# Reading mutations at an antibody interface with an HMA domain

The target is an HMA domain-containing protein from Pseudomonadota, possibly one domain of it: MYHLNVEDVTCGHCAATVEKAVKAADPKAKVAVNLEAKTASIESDIGPDVFIAAIEDAGYRASFKKSCCSHVD

The starting binder is an antibody Fv: VH: QVQLVQSGAEVKKPGASVKVSCKASGYTFTFGIMHWVRQAPGQGLEWMGRILPFDGSTKYAPRLQDRVTMTRDTSTSTVYMELSSLRSEDTAVYYCARSDNFTLDYWGQGTTVTVSS VL: DVVMTQSPLSLPVTLGQPASISCKSSQSLLDSGGNTDLNWFQQRPGQSPRRLIYWVSNRASGVPDRFSGSGSGTDFTLKISRVEAEDVGVYYCMQYSQGRITFGQGTRLEIK

The predicted pose of the binder on its target:
């Protein structure tokens, strides 16, 4: 699981759009948007660069949020 | 296993266009970003641009953006790079390369394009 | 626009001796997410480039452990602990940022 910063996502409609963009790129992905933290948490076999591109195509800025090994379950 | 297989060598005259194909296999075609990189004889690698296969969106290197077009066909798992208004300095080997996780993990075999009068 | 500058551009090495290649970027490659997407590629004569190192220091599958990468910020190094005949070729550093790629000019490694 990894996290993306999605600083432009400020409402539930925006969160749903981001989640749909992730699912369009990988229907098997598990995605959750945290509106307060402005993050998208993604479980997928694909790396974050595809999802960043998909979210940007949907009109939102995204960047990979590096997490050291402290949050792996 | 991942394979990227490119179309064969091309000889073109100045002012013509060339369209190079790159057929992907061994992975889900939409699970990566396809880049095009070229290399003139005796020179280094030059990034030309990339295409996102699931929706066809593109980014191009600024110095090529007026002449390069990238497309894809999801039914054949193939990306294309077309370069128009060819000049002798476009003589190069053209590579497709897949990115995943911010790195180019697989490369095509290369396509030689020769532009000569 | 990120410019990647390699040195040396030509590197003659005696078999069995170490080799070191420098790559310097015109701006820090440490992004706001804490990532540094610096890569190294090997291109043997007549072949496509092959990935050696990604994310500064991670060795790609099938790459011998005599290859290592290090560095941070703007200053990065590829090392070969003991050069073998099969290591002849051109080595490129590459940065990946915001969907765009820049390569260094290449370092030609040859056996003297």

The site combines target helix residues (Ala24, Ala25 and much of Pro48 to Asp57), loop residues (Ile46, Gly47 and Ser63 to Lys66) and Asn5 on a strand. Binder residues are marked HC for heavy chain or LC for light chain, and are numbered sequentially along each chain. All structures and binding effects here are computed, not measured. Each trial is compared with the template, the best design so far.

## Trial 1

What does HC Phe54→Met do in CDR-H2?

Prediction: Predicted affinity decreases. The phenylalanine ring rests against target Ala24, Ala25 and Ala54. Methionine cannot be placed reliably, but a flexible chain may cover these small helix residues less well than a flat ring.

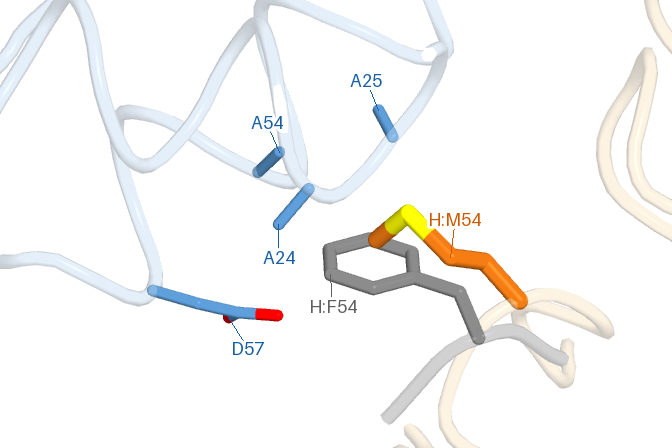
HC Phe54→Met, with the old side chain gray, the new one orange, and target Ala24, Ala25, Ala54 and Asp57 blue. In every panel, a dashed line is a polar contact in that particular model; some don't hold up in repeat predictions, and the text doesn't count them.

## Trial 2

How does HC Gly32→Pro in CDR-H1 affect binding?

Prediction: Predicted binding is essentially unchanged, so the template stays. Both residues only graze target Val50. A salt bridge appears between HC Arg50 and target Asp57, without a net benefit.

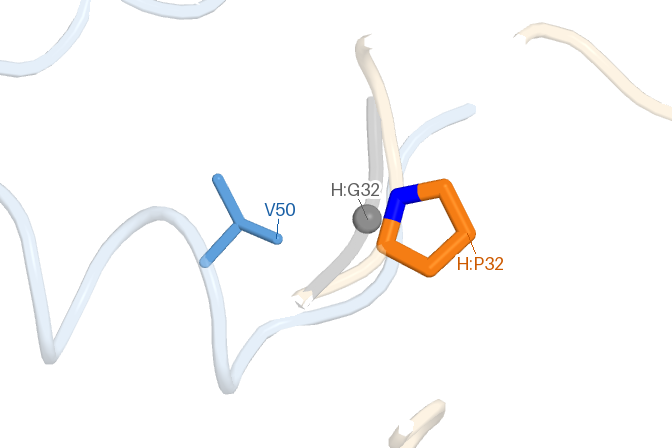
HC Gly32→Pro beside target Val50.

## Trial 3

What follows from HC Asn101→Pro in CDR-H3?

Prediction: Predicted affinity is much lower. The asparagine's backbone hydrogen-bonds to target Asp49. The variant's pose is uncertain, but proline lacks a backbone NH and restricts loop shape, either of which could disrupt that bond.

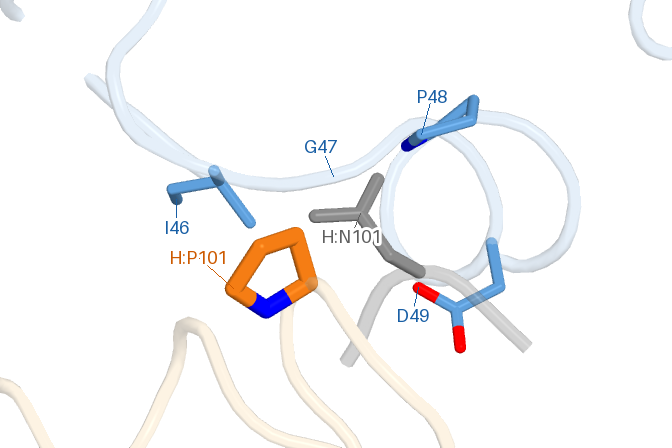
HC Asn101→Pro overlaid on the template's pose, with target Ile46 to Asp49.

## Trial 4

What is the effect of LC Asn35→Trp in CDR-L1?

Prediction: The predicted effect is negative. Asparagine hydrogen-bonds to the backbone of target Phe64 and lies against target Phe64 and Lys66. No dependable pose emerges for tryptophan, whose bulky ring probably cannot reproduce the small amide's geometry.

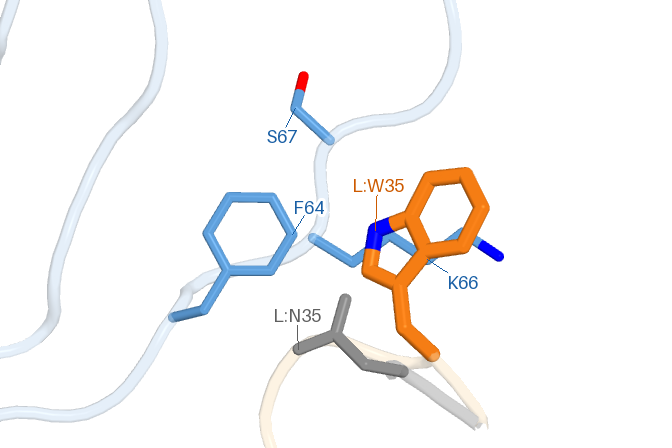
LC Asn35→Trp overlaid on the template's pose, with target Phe64, Lys66 and Ser67.

## Trial 5

How does HC Phe102→Tyr fare in CDR-H3?

Prediction: Predicted binding is reduced. Phenylalanine nestles among target Pro48, Asp49, Ile52 and Phe64, and its backbone hydrogen-bonds to that aspartate. Tyrosine's placement is unresolved, though its hydroxyl may be hard to accommodate in this largely nonpolar patch.

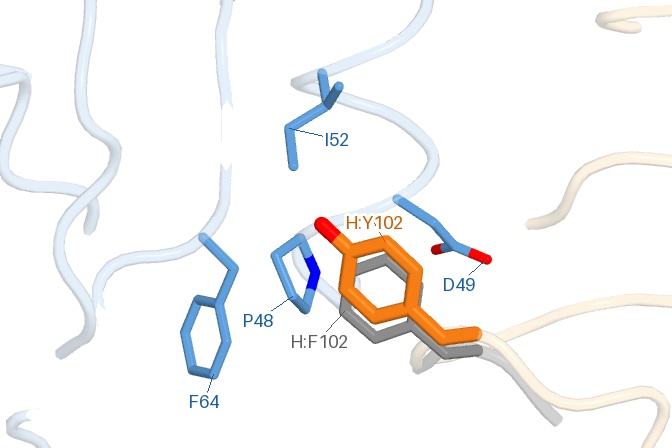
HC Phe102→Tyr among target Pro48, Asp49, Ile52 and Phe64.

## Trial 6

What happens with HC Phe31→Trp / HC Phe102→Val?

Prediction: The pair is expected to reduce affinity. It enlarges the CDR-H1 ring that touches target Ile46 and shrinks the residue in the patch around target Ile52. Valine may leave that patch underfilled, but the new contacts are uncertain and neither mutation is tested alone.

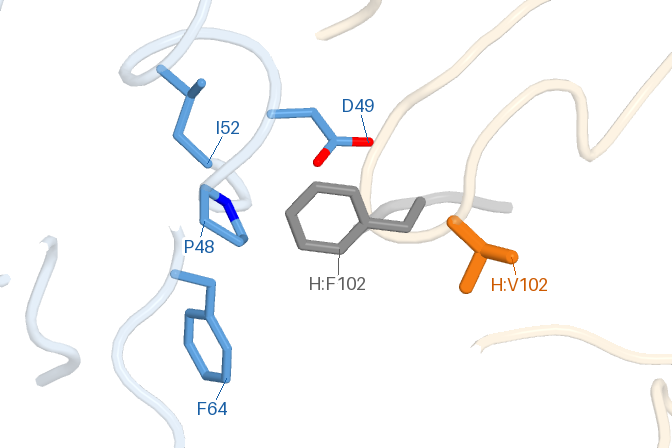
HC Phe102→Val with target Pro48, Asp49, Ile52 and Phe64.

## Trial 7

What does HC Phe102→Tyr / LC Asn35→Phe do?

Prediction: Predicted affinity decreases sharply. Neither new residue has a reliable pose. Since the tyrosine alone costs less in Trial 5, LC Phe35 appears to add to the loss, perhaps because its side chain cannot hydrogen-bond to the backbone of target Phe64.

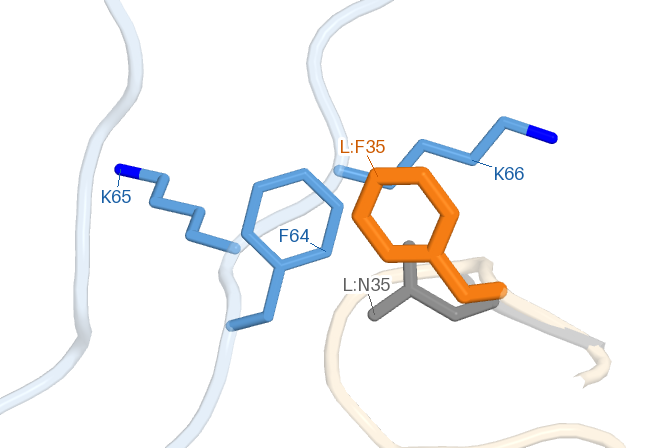
LC Asn35→Phe overlaid on the template's pose, with target Phe64, Lys65 and Lys66.

## Trial 8

How does HC Phe31→Ala compare with the template?

Prediction: Predicted affinity is higher, and this variant becomes the template. Alanine still packs against target Ile46, so a methyl group seems sufficient. The ring may be awkward to fit beside this loop, although the contacts alone do not explain the gain.

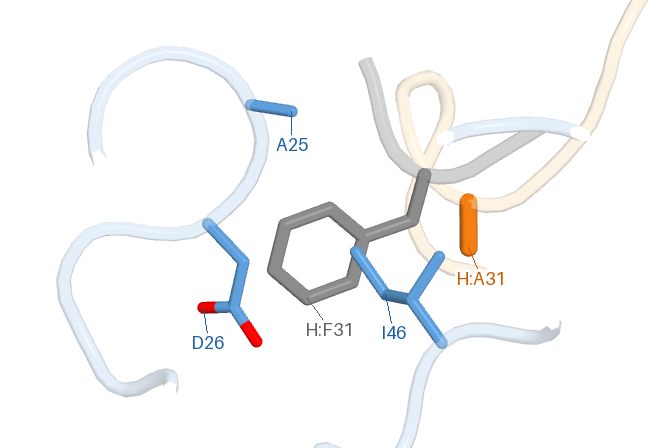
HC Phe31→Ala near target Ala25, Asp26 and Ile46.

## Trial 9

What comes of HC Phe102→Asn / LC Asn35→Tyr?

Prediction: Predicted binding is greatly reduced. A polar amide replaces the ring in the nonpolar patch, while a ring replaces the amide that bonds to the backbone of target Phe64. Both are plausible mismatches, but the pose is uncertain and their shares cannot be separated.

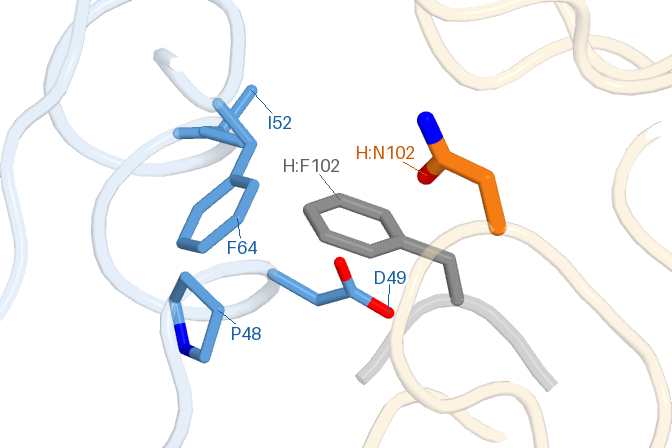
HC Phe102→Asn with target Pro48, Asp49, Ile52 and Phe64.

## Trial 10

How does binding respond to HC Asn101→Glu?

Prediction: Predicted affinity is lower. The backbone bond to target Asp49 survives, HC Phe54 gains contact with target Val50, and LC Ser32 bonds to target Glu7. HC Asp100 also no longer sits close to target Asp49. These changes do not explain the loss; the new negative charge near that target aspartate might.

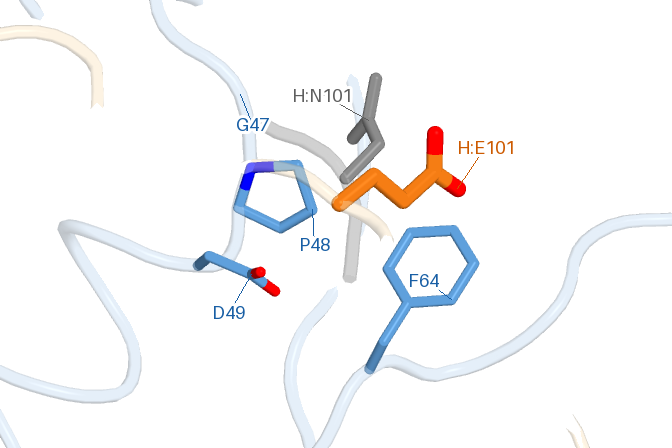
HC Asn101→Glu beside target Gly47, Pro48, Asp49 and Phe64.

## Trial 11

What does HC Phe54→Ile change?

Prediction: It is expected to reduce affinity. Of target Ala24, Ala25 and Ala54, isoleucine retains only Ala25. Together with the methionine result, this suggests that the surface needs the breadth of a ring as well as hydrophobicity.

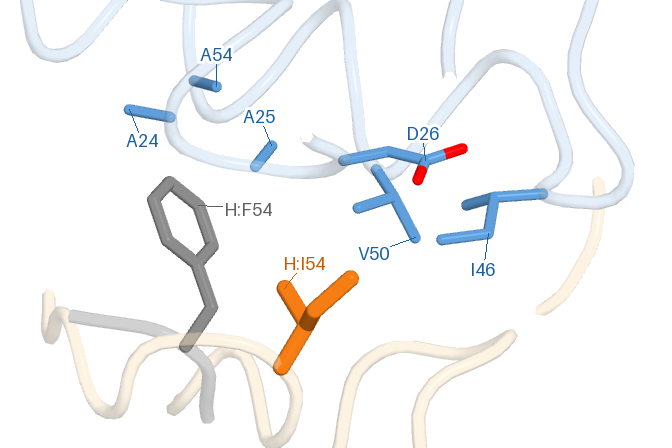
HC Phe54→Ile with target Ala24, Ala25, Val50 and Ala54 among the residues drawn.

## Trial 12

What is the outcome of HC Arg50→Tyr in CDR-H2?

Prediction: The predicted effect is negative. Arginine lightly brushes target Ala53 and Asp57, whereas tyrosine brushes only the alanine. A positive charge near this acidic stretch of helix may help even without a steady salt bridge.

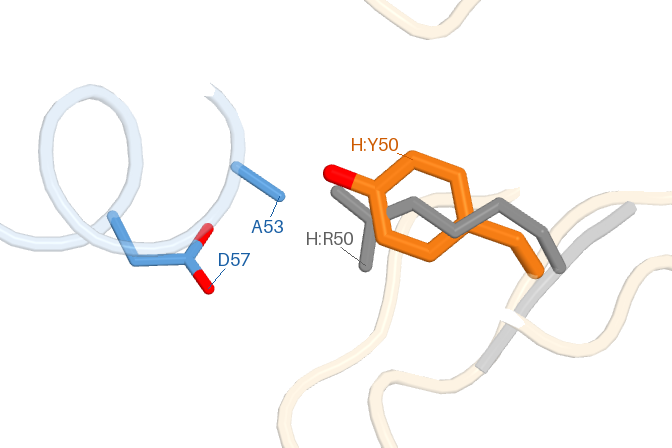
HC Arg50→Tyr near target Ala53 and Asp57.

## Trial 13

How does HC Ile33→Leu perform in CDR-H1?

Prediction: Predicted affinity decreases. Isoleucine lies against target Asp49 and Val50, and leucine loses the valine contact. The two side chains are isomers, so the position of the branch probably determines the fit against this helix.

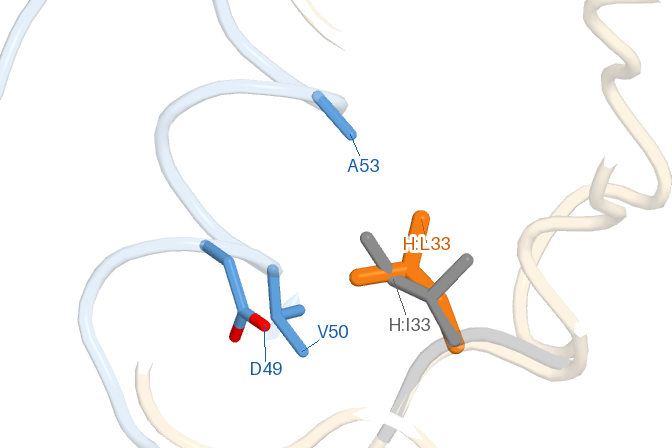
HC Ile33→Leu with target Asp49, Val50 and Ala53.

## Trial 14

What follows from LC Asp37→Phe in CDR-L1?

Prediction: Predicted affinity increases greatly, and the mutation joins HC Ala31 in the template. Aspartate has no consistent target contact, while phenylalanine packs against target Phe64. Replacing a charge with a ring likely gives this aromatic target residue a more suitable nonpolar neighbor.

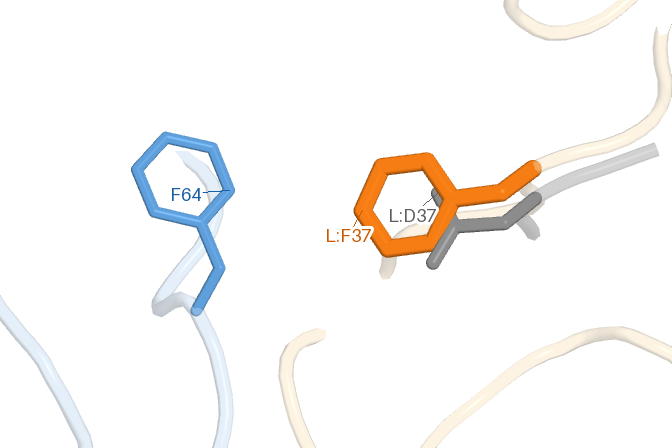
LC Asp37→Phe beside target Phe64.

## Trial 15

What happens with LC Gly33→Tyr in CDR-L1?

Prediction: The predicted effect is strongly negative. Glycine makes a backbone-to-backbone hydrogen bond with target Lys66. Tyrosine instead contacts target Asn5 and Ser63, and LC Asn35 loses its packing against target Lys66. A side chain here seems to prevent the two backbones from approaching closely.

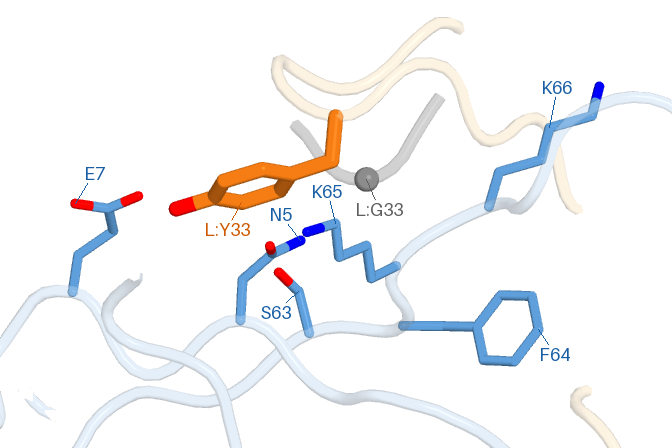
LC Gly33→Tyr with target Asn5, Glu7 and Ser63 to Lys66.

## Trial 16

How does HC Thr30→Val / HC Phe54→Ile fare?

Prediction: Predicted binding is reduced. HC position 30 stays peripheral, losing a glancing contact with target Ile46. Isoleucine again reaches only one of the target alanines, now Ala24. Trial 11 suggests that it could account for the loss, leaving valine's own effect unknown.

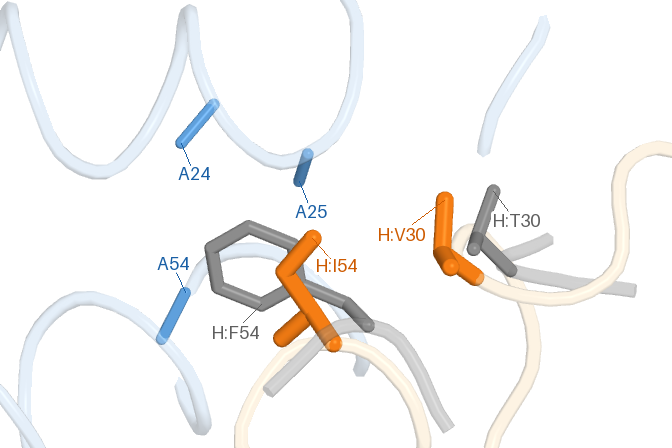
HC Thr30→Val / HC Phe54→Ile with target Ala24, Ala25 and Ala54.

## Trial 17

What is the effect of HC Asp100→Asn / LC Gly33→Ile?

Prediction: Predicted affinity is far lower. HC Asn100 removes a like charge near target Asp49 and bonds to the backbone of target Gly47. LC Ile33 touches target Ser63, Phe64 and Lys65, but target Lys66 loses both its backbone bond and its packing with LC Asn35. The resemblance to Trial 15 implicates the glycine replacement, although neither mutation is isolated.

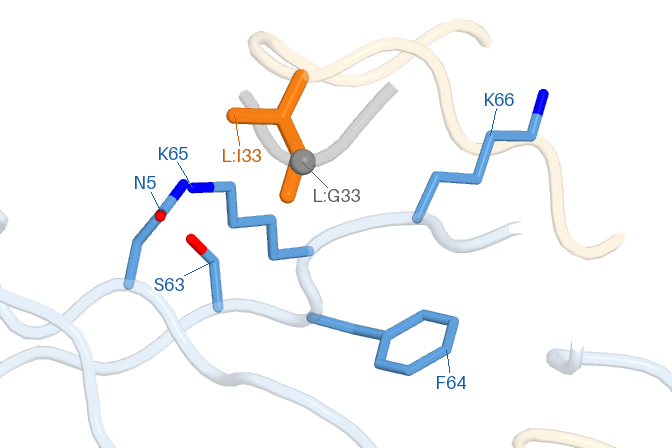
LC Gly33→Ile with target Asn5 and Ser63 to Lys66.

## Trial 18

What does HC Gly32→Thr / HC Asp55→Ser do?

Prediction: Predicted binding is improved, and both mutations enter the template. Threonine, like glycine, only skims target Val50. Serine removes a negative charge beside target Asp57, and HC Phe54 gains packing against target Val50. Relief of repulsion is a plausible reason, but the gain belongs to the pair.

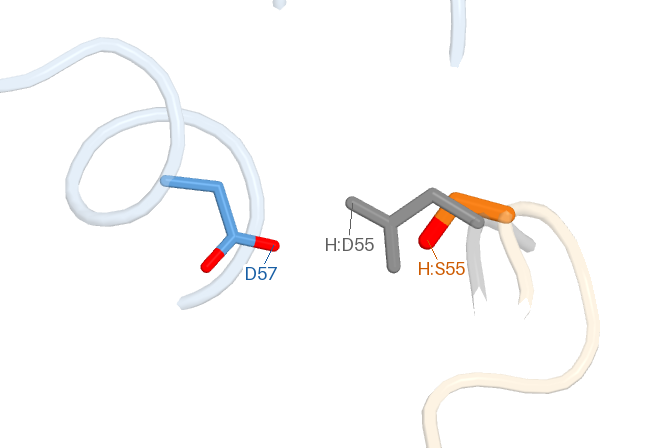
HC Asp55→Ser beside target Asp57.

## What the predictions favor

The best design is the Trial 18 variant, with much higher predicted affinity than the start. It carries HC Phe31→Ala / HC Gly32→Thr / HC Asp55→Ser / LC Asp37→Phe.

Its sequence is: VH: QVQLVQSGAEVKKPGASVKVSCKASGYTFTATIMHWVRQAPGQGLEWMGRILPFSGSTKYAPRLQDRVTMTRDTSTSTVYMELSSLRSEDTAVYYCARSDNFTLDYWGQGTTVTVSS VL: DVVMTQSPLSLPVTLGQPASISCKSSQSLLDSGGNTFLNWFQQRPGQSPRRLIYWVSNRASGVPDRFSGSGSGTDFTLKISRVEAEDVGVYYCMQYSQGRITFGQGTRLEIK

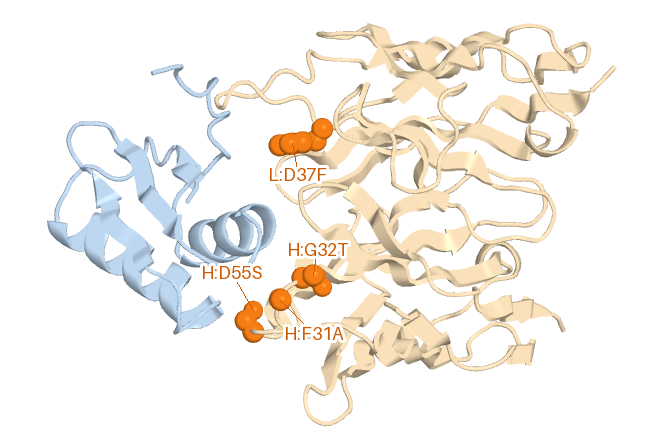
The final complex, with the target pale blue, the binder pale orange, and side chains that differ from the start as orange spheres.

On the target's helices, the predictions favor closely fitted nonpolar side chains: HC Phe54 across the alanines and Val50, HC Ile33 against Asp49 and Val50, and HC Phe102 among Pro48, Ile52 and the neighboring Phe64. Even conservative replacements at these positions lower predicted affinity. Beside target Ile46, the small HC Ala31 is preferred to phenylalanine. LC Phe37 brings the largest predicted gain, although in the final model its contact with target Phe64 is no longer evident and LC Trp55 packs there.

Hydrogen bonds involving backbone atoms also carry the interface. HC Asn101 and HC Phe102 hold target Asp49, while LC Gly33 and LC Asn35 hold the target loop at Lys66 and Phe64. The predictions disfavor proline or glutamate at HC position 101 and bulky residues at LC positions 33 and 35.

Near target Glu56 and Asp57, they favor positive or neutral polar partners: HC Arg50, HC Lys59 in a salt bridge with the glutamate, HC Ser57 bonded to the aspartate, and probably serine rather than an acid at HC position 55.